User: The target is bacterial ribonuclease H: MICYTDGACKGNPGPAGAGALVVLPDGSRLEGSLALGIATNNVGELAAIGLALDLLEEASVGPEAPVRVFSDSKYVRGVLAQGWKAKANGDLIRGLRTRLAARPGTRLEWVAGHTGLEGNERADALAGMGVAGIVVHRRLPALSGASASTGSVA

The starting nanobody, numbered sequentially along its chain, is: DVQLVESGGGLVQPGGSLRLSCAASGFTFSSYNMGWFRQAPGKEREFIGAILSIGGSPYYAISERGRFTISRDNSKNTLYLQMNSLRPEDTAVYYCAALPPGYLFTRRERHYDYWGQGTLVTVSS

Structure prediction before any mutation:
Amino acid sequence: MICYTDGACKGNPGPAGAGALVVLPDGSRLEGSLALGIATNNVGELAAIGLALDLLEEASVGPEAPVRVFSDSKYVRGVLAQGWKAKANGDLIRGLRTRLAARPGTRLEWVAGHTGLEGNERADALAGMGVAGIVVHRRLPALSGASASTGSVA
Amino acid sequence: DVQLVESGGGLVQPGGSLRLSCAASGFTFSSYNMGWFRQAPGKEREFIGAILSIGGSPYYAISERGRFTISRDNSKNTLYLQMNSLRPEDTAVYYCAALPPGYLFTRRERHYDYWGQGTLVTVSS
């Protein structure tokens, strides 16, 4: 399973949002946005990780299931995967570390921003919706041509 | 020593309004996301909505039609639920609950660390 995440912020601090997209084994997708109000870009990026984990819970994805969570934030990678000290956002970071530790099948992976991947672009759009105050939570059907989506997931 | 204490429940006529409060102590309220649940007689507890510790827009269960508003005041360690246009179907025990840092929005009861004892709301003529 793959999760795409992105944070967005208009100014720093300023109106902030988080977006996440989870691609499930049957090819269906869960997506969401968070409207964070006035916050920092780093809060948006962290919240996007938490949103992805919330979507996995919503889909009843077990802790051992192999999941790759993509982020383009060096800050997120540093504080959640590389042991960087949390100078700010300590409560959120500790909570996310606890959740990630409880999910041994989940790996946080860094990607370069604006890679043109459709999932990365969708997460960016969802984060932008959050900046605009739009909260989204919905399930989308499998994409056309996803031959593995029928009868292979259960 | 953790306490969540709901108040503001009571008997109200259909079409009326109530504001519920949830006073928190014994933990760092400003660090926790907070949620409201309710349990009607003979039914399972259902999620109403939640609000992040940093503010922003509350998240509501889809079944709510904008009649309920969640807010919080971190300076008073208090969570609120404003309920308008009340109906007999809103009769339930209302619970506040505290969601640890790292969870943003979840309707799953098992993720909430702390629970109040509930306050009864009765909507009847």

All structures are computed, and binding is inferred from them, never measured.

What happens with P to N at position 101 and L to E at position 104 of the binder?

Reply: This mutant is predicted to bind far more weakly, so the starting design remains the reference. There, binder P101 rests against target D91, and L104 against target L34, A47 and G50. The mutant cannot be placed reliably. A charge probably suits that nonpolar patch poorly, though either replacement could be responsible.

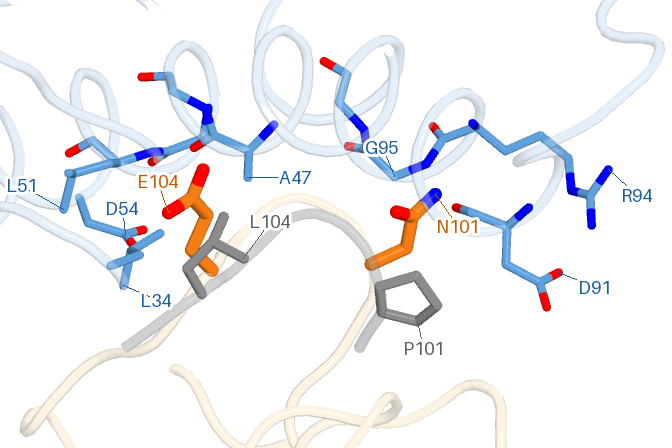
P to N at 101 and L to E at 104, overlaid on the reference pose, with old side chains gray, new ones orange and target residues, including L34, A47 and D91, blue. Each close-up shows one of several predicted models, with close polar atoms joined by dashes; the discussion ignores those that don't recur across predictions.

User: What about L to M at position 52, P to Q at 101 and G to T at 102?

Reply: Together they are expected to hurt badly. In the reference, binder L52 grazes target L36, P101 meets target D91, and the G102 backbone hydrogen-bonds to target R99. No dependable pose emerges for the mutant, leaving the cause open.

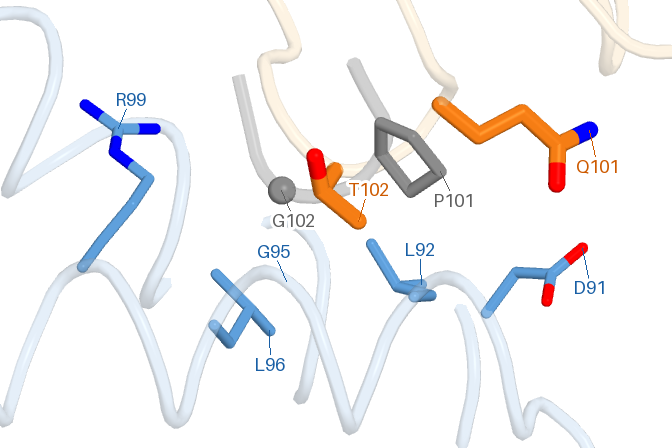
P to Q at 101 and G to T at 102, near target D91, G95 and R99.

User: And S to D at position 31, Y to N at 59 and Y to R at 103?

Reply: A large predicted loss follows. Originally, binder S31 hydrogen-bonds to target D91, Y59 brushes target V135 and H137, and Y103 lies against target R99. The mutant's placement is uncertain, but like charges beside D91 and R99 could be repelled.

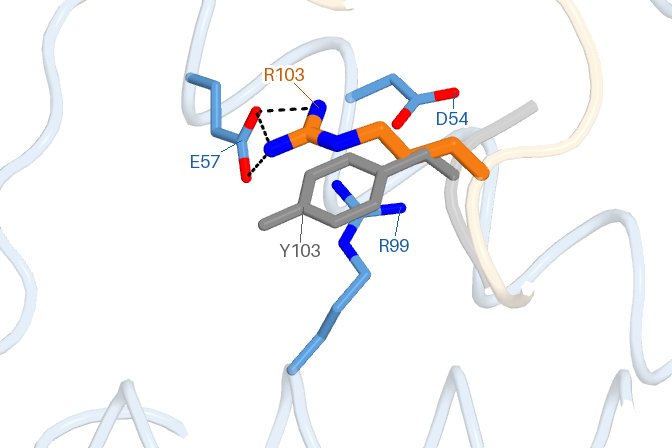
Y to R at 103, with target D54, E57 and R99.

User: How do S to G at position 57 and Y to P at 103 fare?

Reply: Predicted binding is much weaker. The reference pairs the backbones of binder S57 and target A35, and sets Y103 against target R99. Glycine might loosen CDR2 and proline distort CDR3, but there is no trustworthy pose to check.

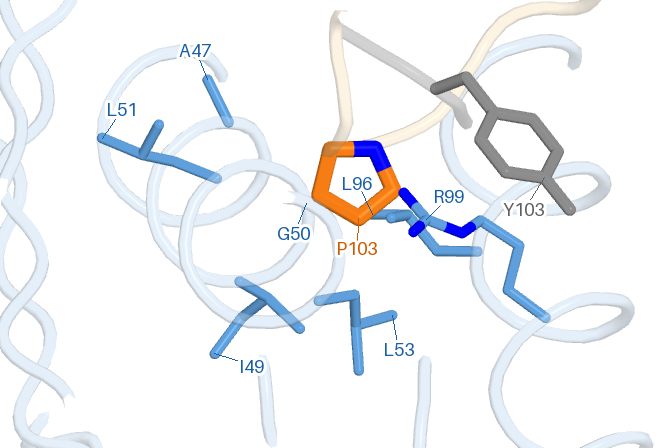
Y to P at 103, overlaid on the reference pose near target G50, L96 and R99.

User: What of P to H at position 101, Y to Q at 103 and R to H at 108?

Reply: These are expected to hurt greatly. Besides altering the residues facing target D91 and R99, they remove an arginine that hydrogen-bonds to target S60 and the backbone of E57 and E58. The new arrangement is unresolved, and no single replacement can be blamed.

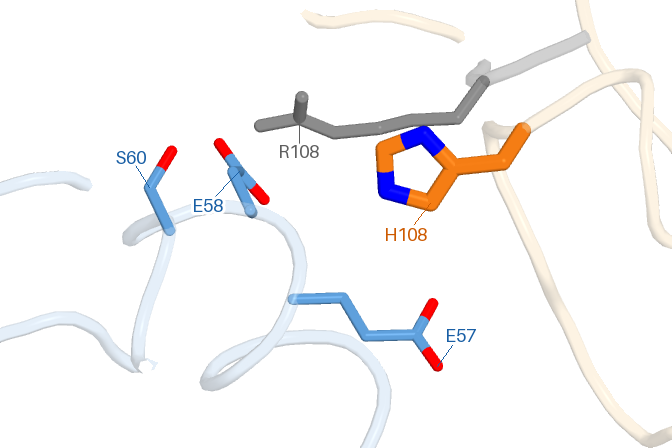
R to H at 108, beside target E57, E58 and S60.

User: Suppose the replacements are G to N at position 102 and F to T at 105.

Reply: The predicted loss is large. In the reference, the backbones of binder G102 and F105 bond to target R99 and D54 respectively, while the ring covers target L34. Threonine may be too short to cover that surface, although the mutant has no reliable pose.

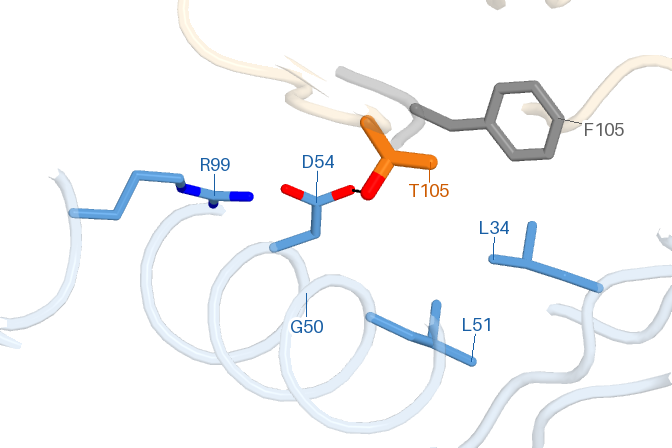
F to T at 105, near target L34, L51 and D54.

User: What does F to R at position 105 do?

Reply: It is predicted to bind more tightly and becomes the reference. Binder R105 keeps the contact with target L34 and the backbone bond to D54, adds packing against L51 and H137, and hydrogen-bonds to the backbone of S33 and V136. Arginine's long stem and polar tip plausibly suit this mixed surface. Binder S57 still bonds to target A35, though no longer backbone to backbone.

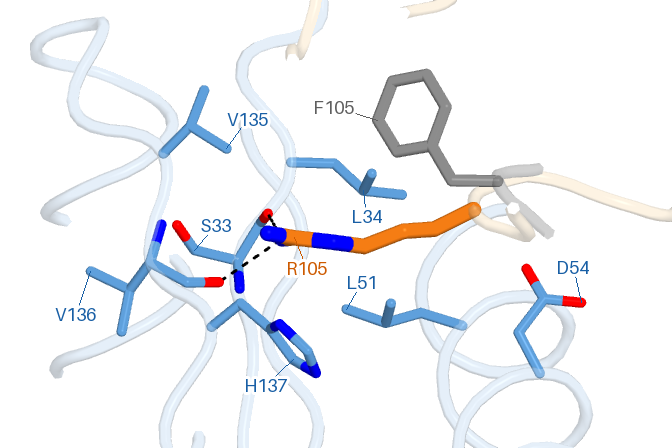
F to R at 105, among target S33, L34, L51, V136 and H137.

User: With R105 in place, what about Y to E at position 103?

Reply: That replacement alone is expected to hurt severely. Binder Y103 lies against target R99, and glutamate yields no convincing complex despite its complementary charge. The broad aromatic ring seems to matter more here than charge pairing.

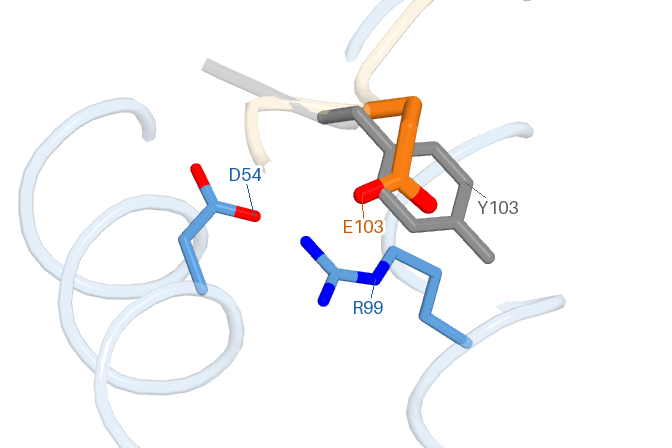
Y to E at 103, overlaid on the reference pose beside target D54 and R99.

User: And P to V at position 101 with G to A at 102?

Reply: The pair is a predicted gain, and both are carried forward. Binder V101 retains the contact with target D91 and reaches L92. Binder A102 keeps its backbone bond to target R99 and adds contacts with G95 and L96. Closer nonpolar packing along this helix may outweigh binder R105 losing its bonds to target S33 and V136.

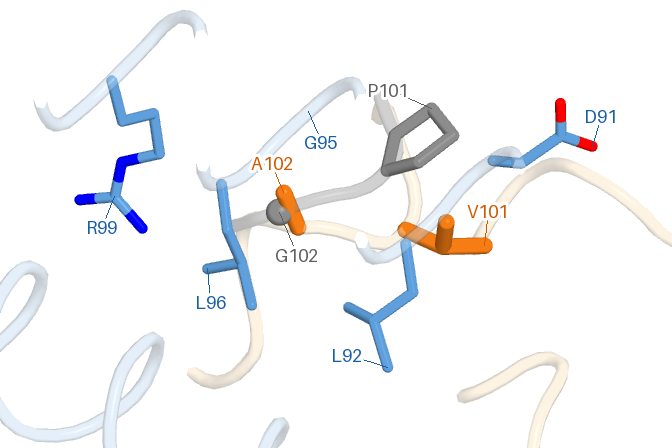
P to V at 101 and G to A at 102, against target D91, L92, G95 and L96.

User: How about S to A at position 53, L to F at 104 and H to R at 111?

Reply: They are expected to help, making this the new reference. Binder F104 adds target L92 to leucine's contacts with L34, A47 and G50. Binder R111 forms a salt bridge with target E57, which histidine only leaned against, while position 53 has no steady contact either way.

Elsewhere, binder T106 gains a hydrogen bond to target E57, R108 packs against that glutamate and R105 against target D54, but S31 loses its bond to target D91. The contributions of the three replacements cannot be separated here.

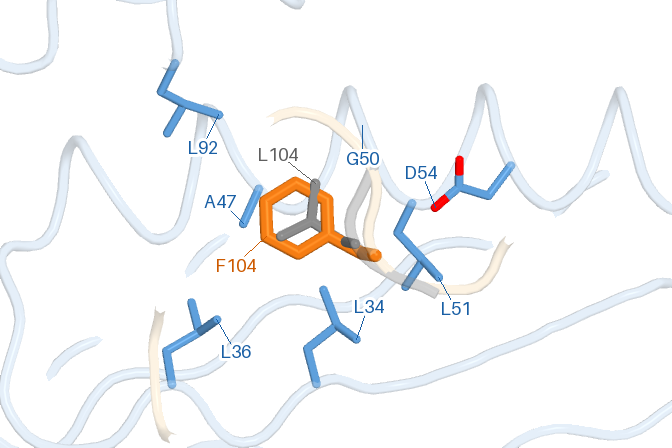
L to F at 104, among target L34, A47, G50 and L92.

User: What follows from G to F at position 55, A to Y at 102 and R to Y at 110?

Reply: Much weaker binding is predicted. Binder position 55 loses its backbone pairing with target L36, and position 110 trades a salt bridge with target E57 for a glancing touch. Y102 keeps alanine's contacts, but binder V101 slips off target L92, and I54 off target V43. The three bulky rings may shift the loops, with new bonds from binder S57 and R108 failing to compensate.

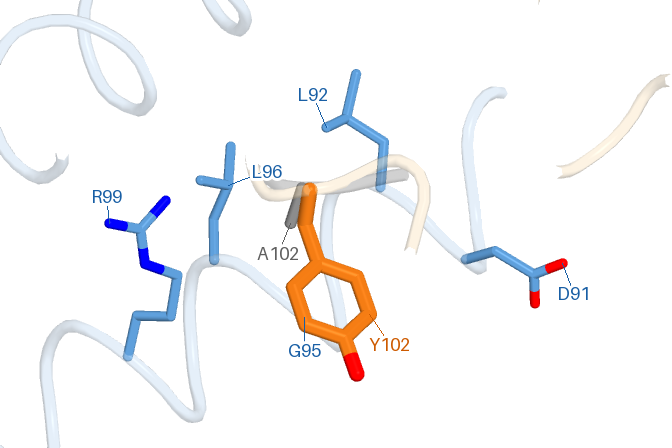
A to Y at 102, near target G95, L96 and R99.

User: What about A to G at position 102 and F to L at 104?

Reply: Restoring these starting residues brings a large predicted loss. Their backbone bonds survive, but binder G102 gives up target G95 and L96, and L104 gives up target L92. The bond from binder T106 to target E57 and the packing of R105 against target D54 also go. Thinner coverage of the helices is a possible cause.

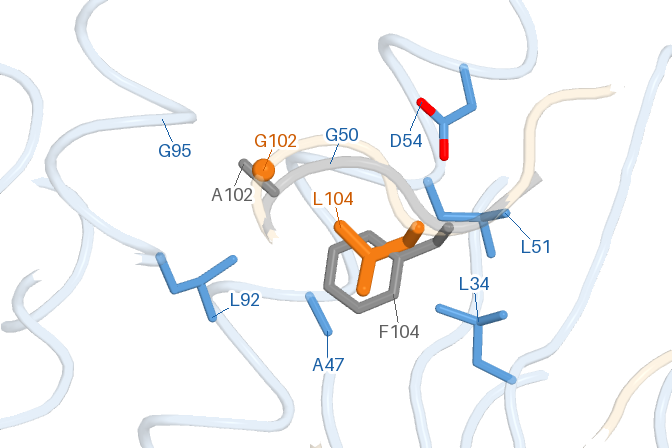
A to G at 102 and F to L at 104, with target L34, L92 and G95.

User: And L to E at position 52?

Reply: This mutant is predicted to bind far more weakly. Binder L52 only skims target L34, and glutamate skims L34 and A35, so the contacts do not explain the result. Partly burying an unpaired charge is one possibility.

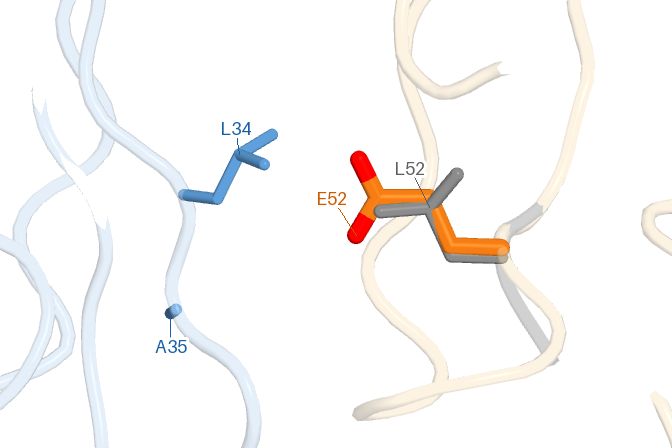
L to E at 52, beside target L34 and A35.

User: How do R to V at position 105 and R to T at 107 compare?

Reply: They are expected to hurt substantially. Binder V105 holds on to target L51 and D54 but no longer reaches H137, and position 107 loses its faint contact with that histidine. Reach toward H137 may matter, as may the removal of two positive charges.

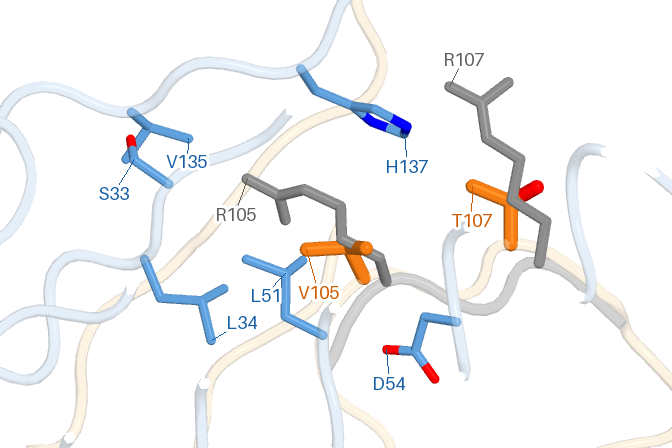
R to V at 105 and R to T at 107, near target L51, D54 and H137.

User: What of F to N at position 104 and R to Y at 111?

Reply: Predicted binding falls sharply. Binder N104 still touches target L34 and bonds to the A47 backbone, but loses packing against A47, G50 and L92. Target E57 loses both salt bridges, from binder positions 110 and 111, and its bond from T106. Either disruption could account for the drop.

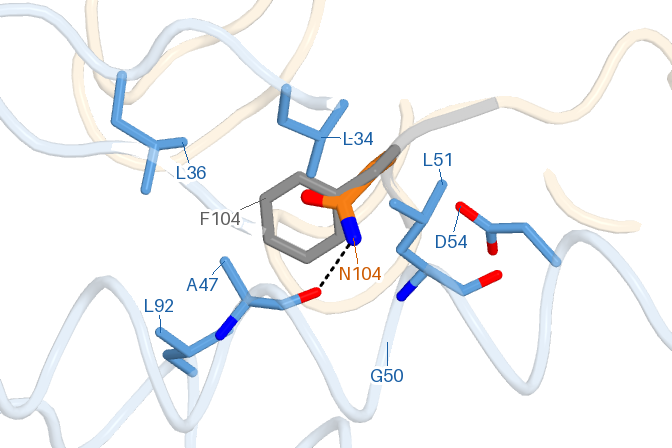
F to N at 104, among target L34, A47, G50 and L92.

User: What does F to L at position 104 do alone?

Reply: Predicted binding is essentially unchanged, and the reference keeps F104. Leucine preserves the contacts with target L34, A47 and G50. Losing target L92, the binder's T106 bond to E57 and its R105 packing against D54 apparently costs little. This points to A to G at 102 as the damaging half of the earlier double reversion, at least alongside L104.

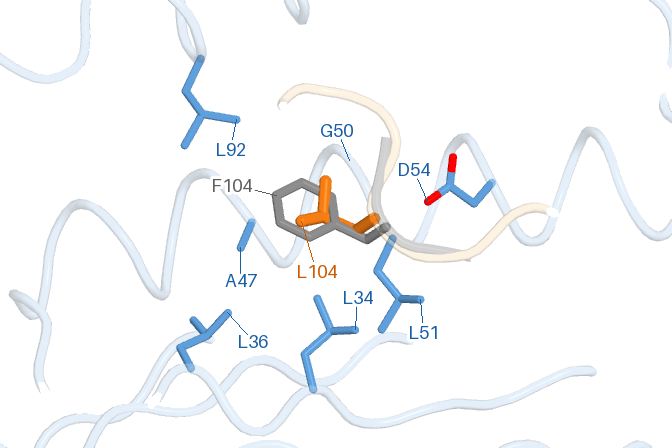
F to L at 104, with target L34, A47, G50 and L92.

User: Which design comes out best overall?

Reply: The best carries A53, V101, A102, F104, R105 and R111. It is predicted to bind far more tightly than the start, with a confidently modelled interface: DVQLVESGGGLVQPGGSLRLSCAASGFTFSSYNMGWFRQAPGKEREFIGAILAIGGSPYYAISERGRFTISRDNSKNTLYLQMNSLRPEDTAVYYCAALPVAYFRTRRERRYDYWGQGTLVTVSS

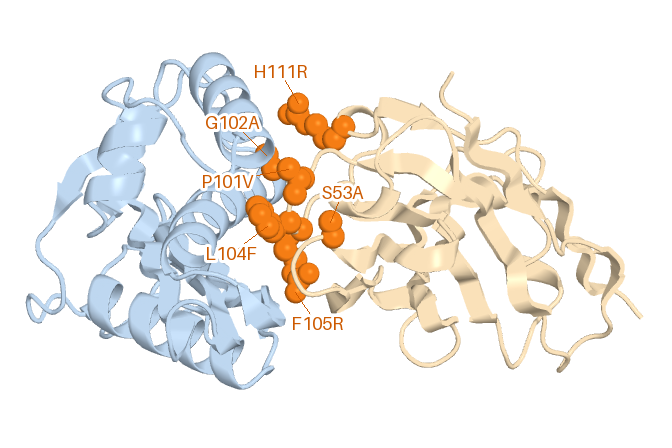
The final complex, with the target pale blue, the binder pale orange and side chains that differ from the start as orange spheres.

User: What does this target want from a binder?

Reply: The predictions favor an interface carried mainly by CDR3. Compact nonpolar residues at binder positions 101 and 102 cover the target helix from D91 to L96, with the clearer evidence for alanine at 102. Tyrosine at 103 lies against target R99, and a hydrophobic residue at 104, either leucine or phenylalanine, covers target L34, A47 and G50. Arginine at 105 reaches target L51 and H137, while arginines at 110 and 111 pair with target E57. Hydrogen bonds from the CDR3 backbone to target R99 and D54, and from CDR2 to the backbone of target A35 and L36, complete the fit.

The predictions argue most directly against glutamate at binder position 52 or 103. Evidence from combined replacements also suggests avoiding glycine or residues larger than alanine at 102, polar residues at 104, short side chains at 105, and loss of the positive charges around target E57.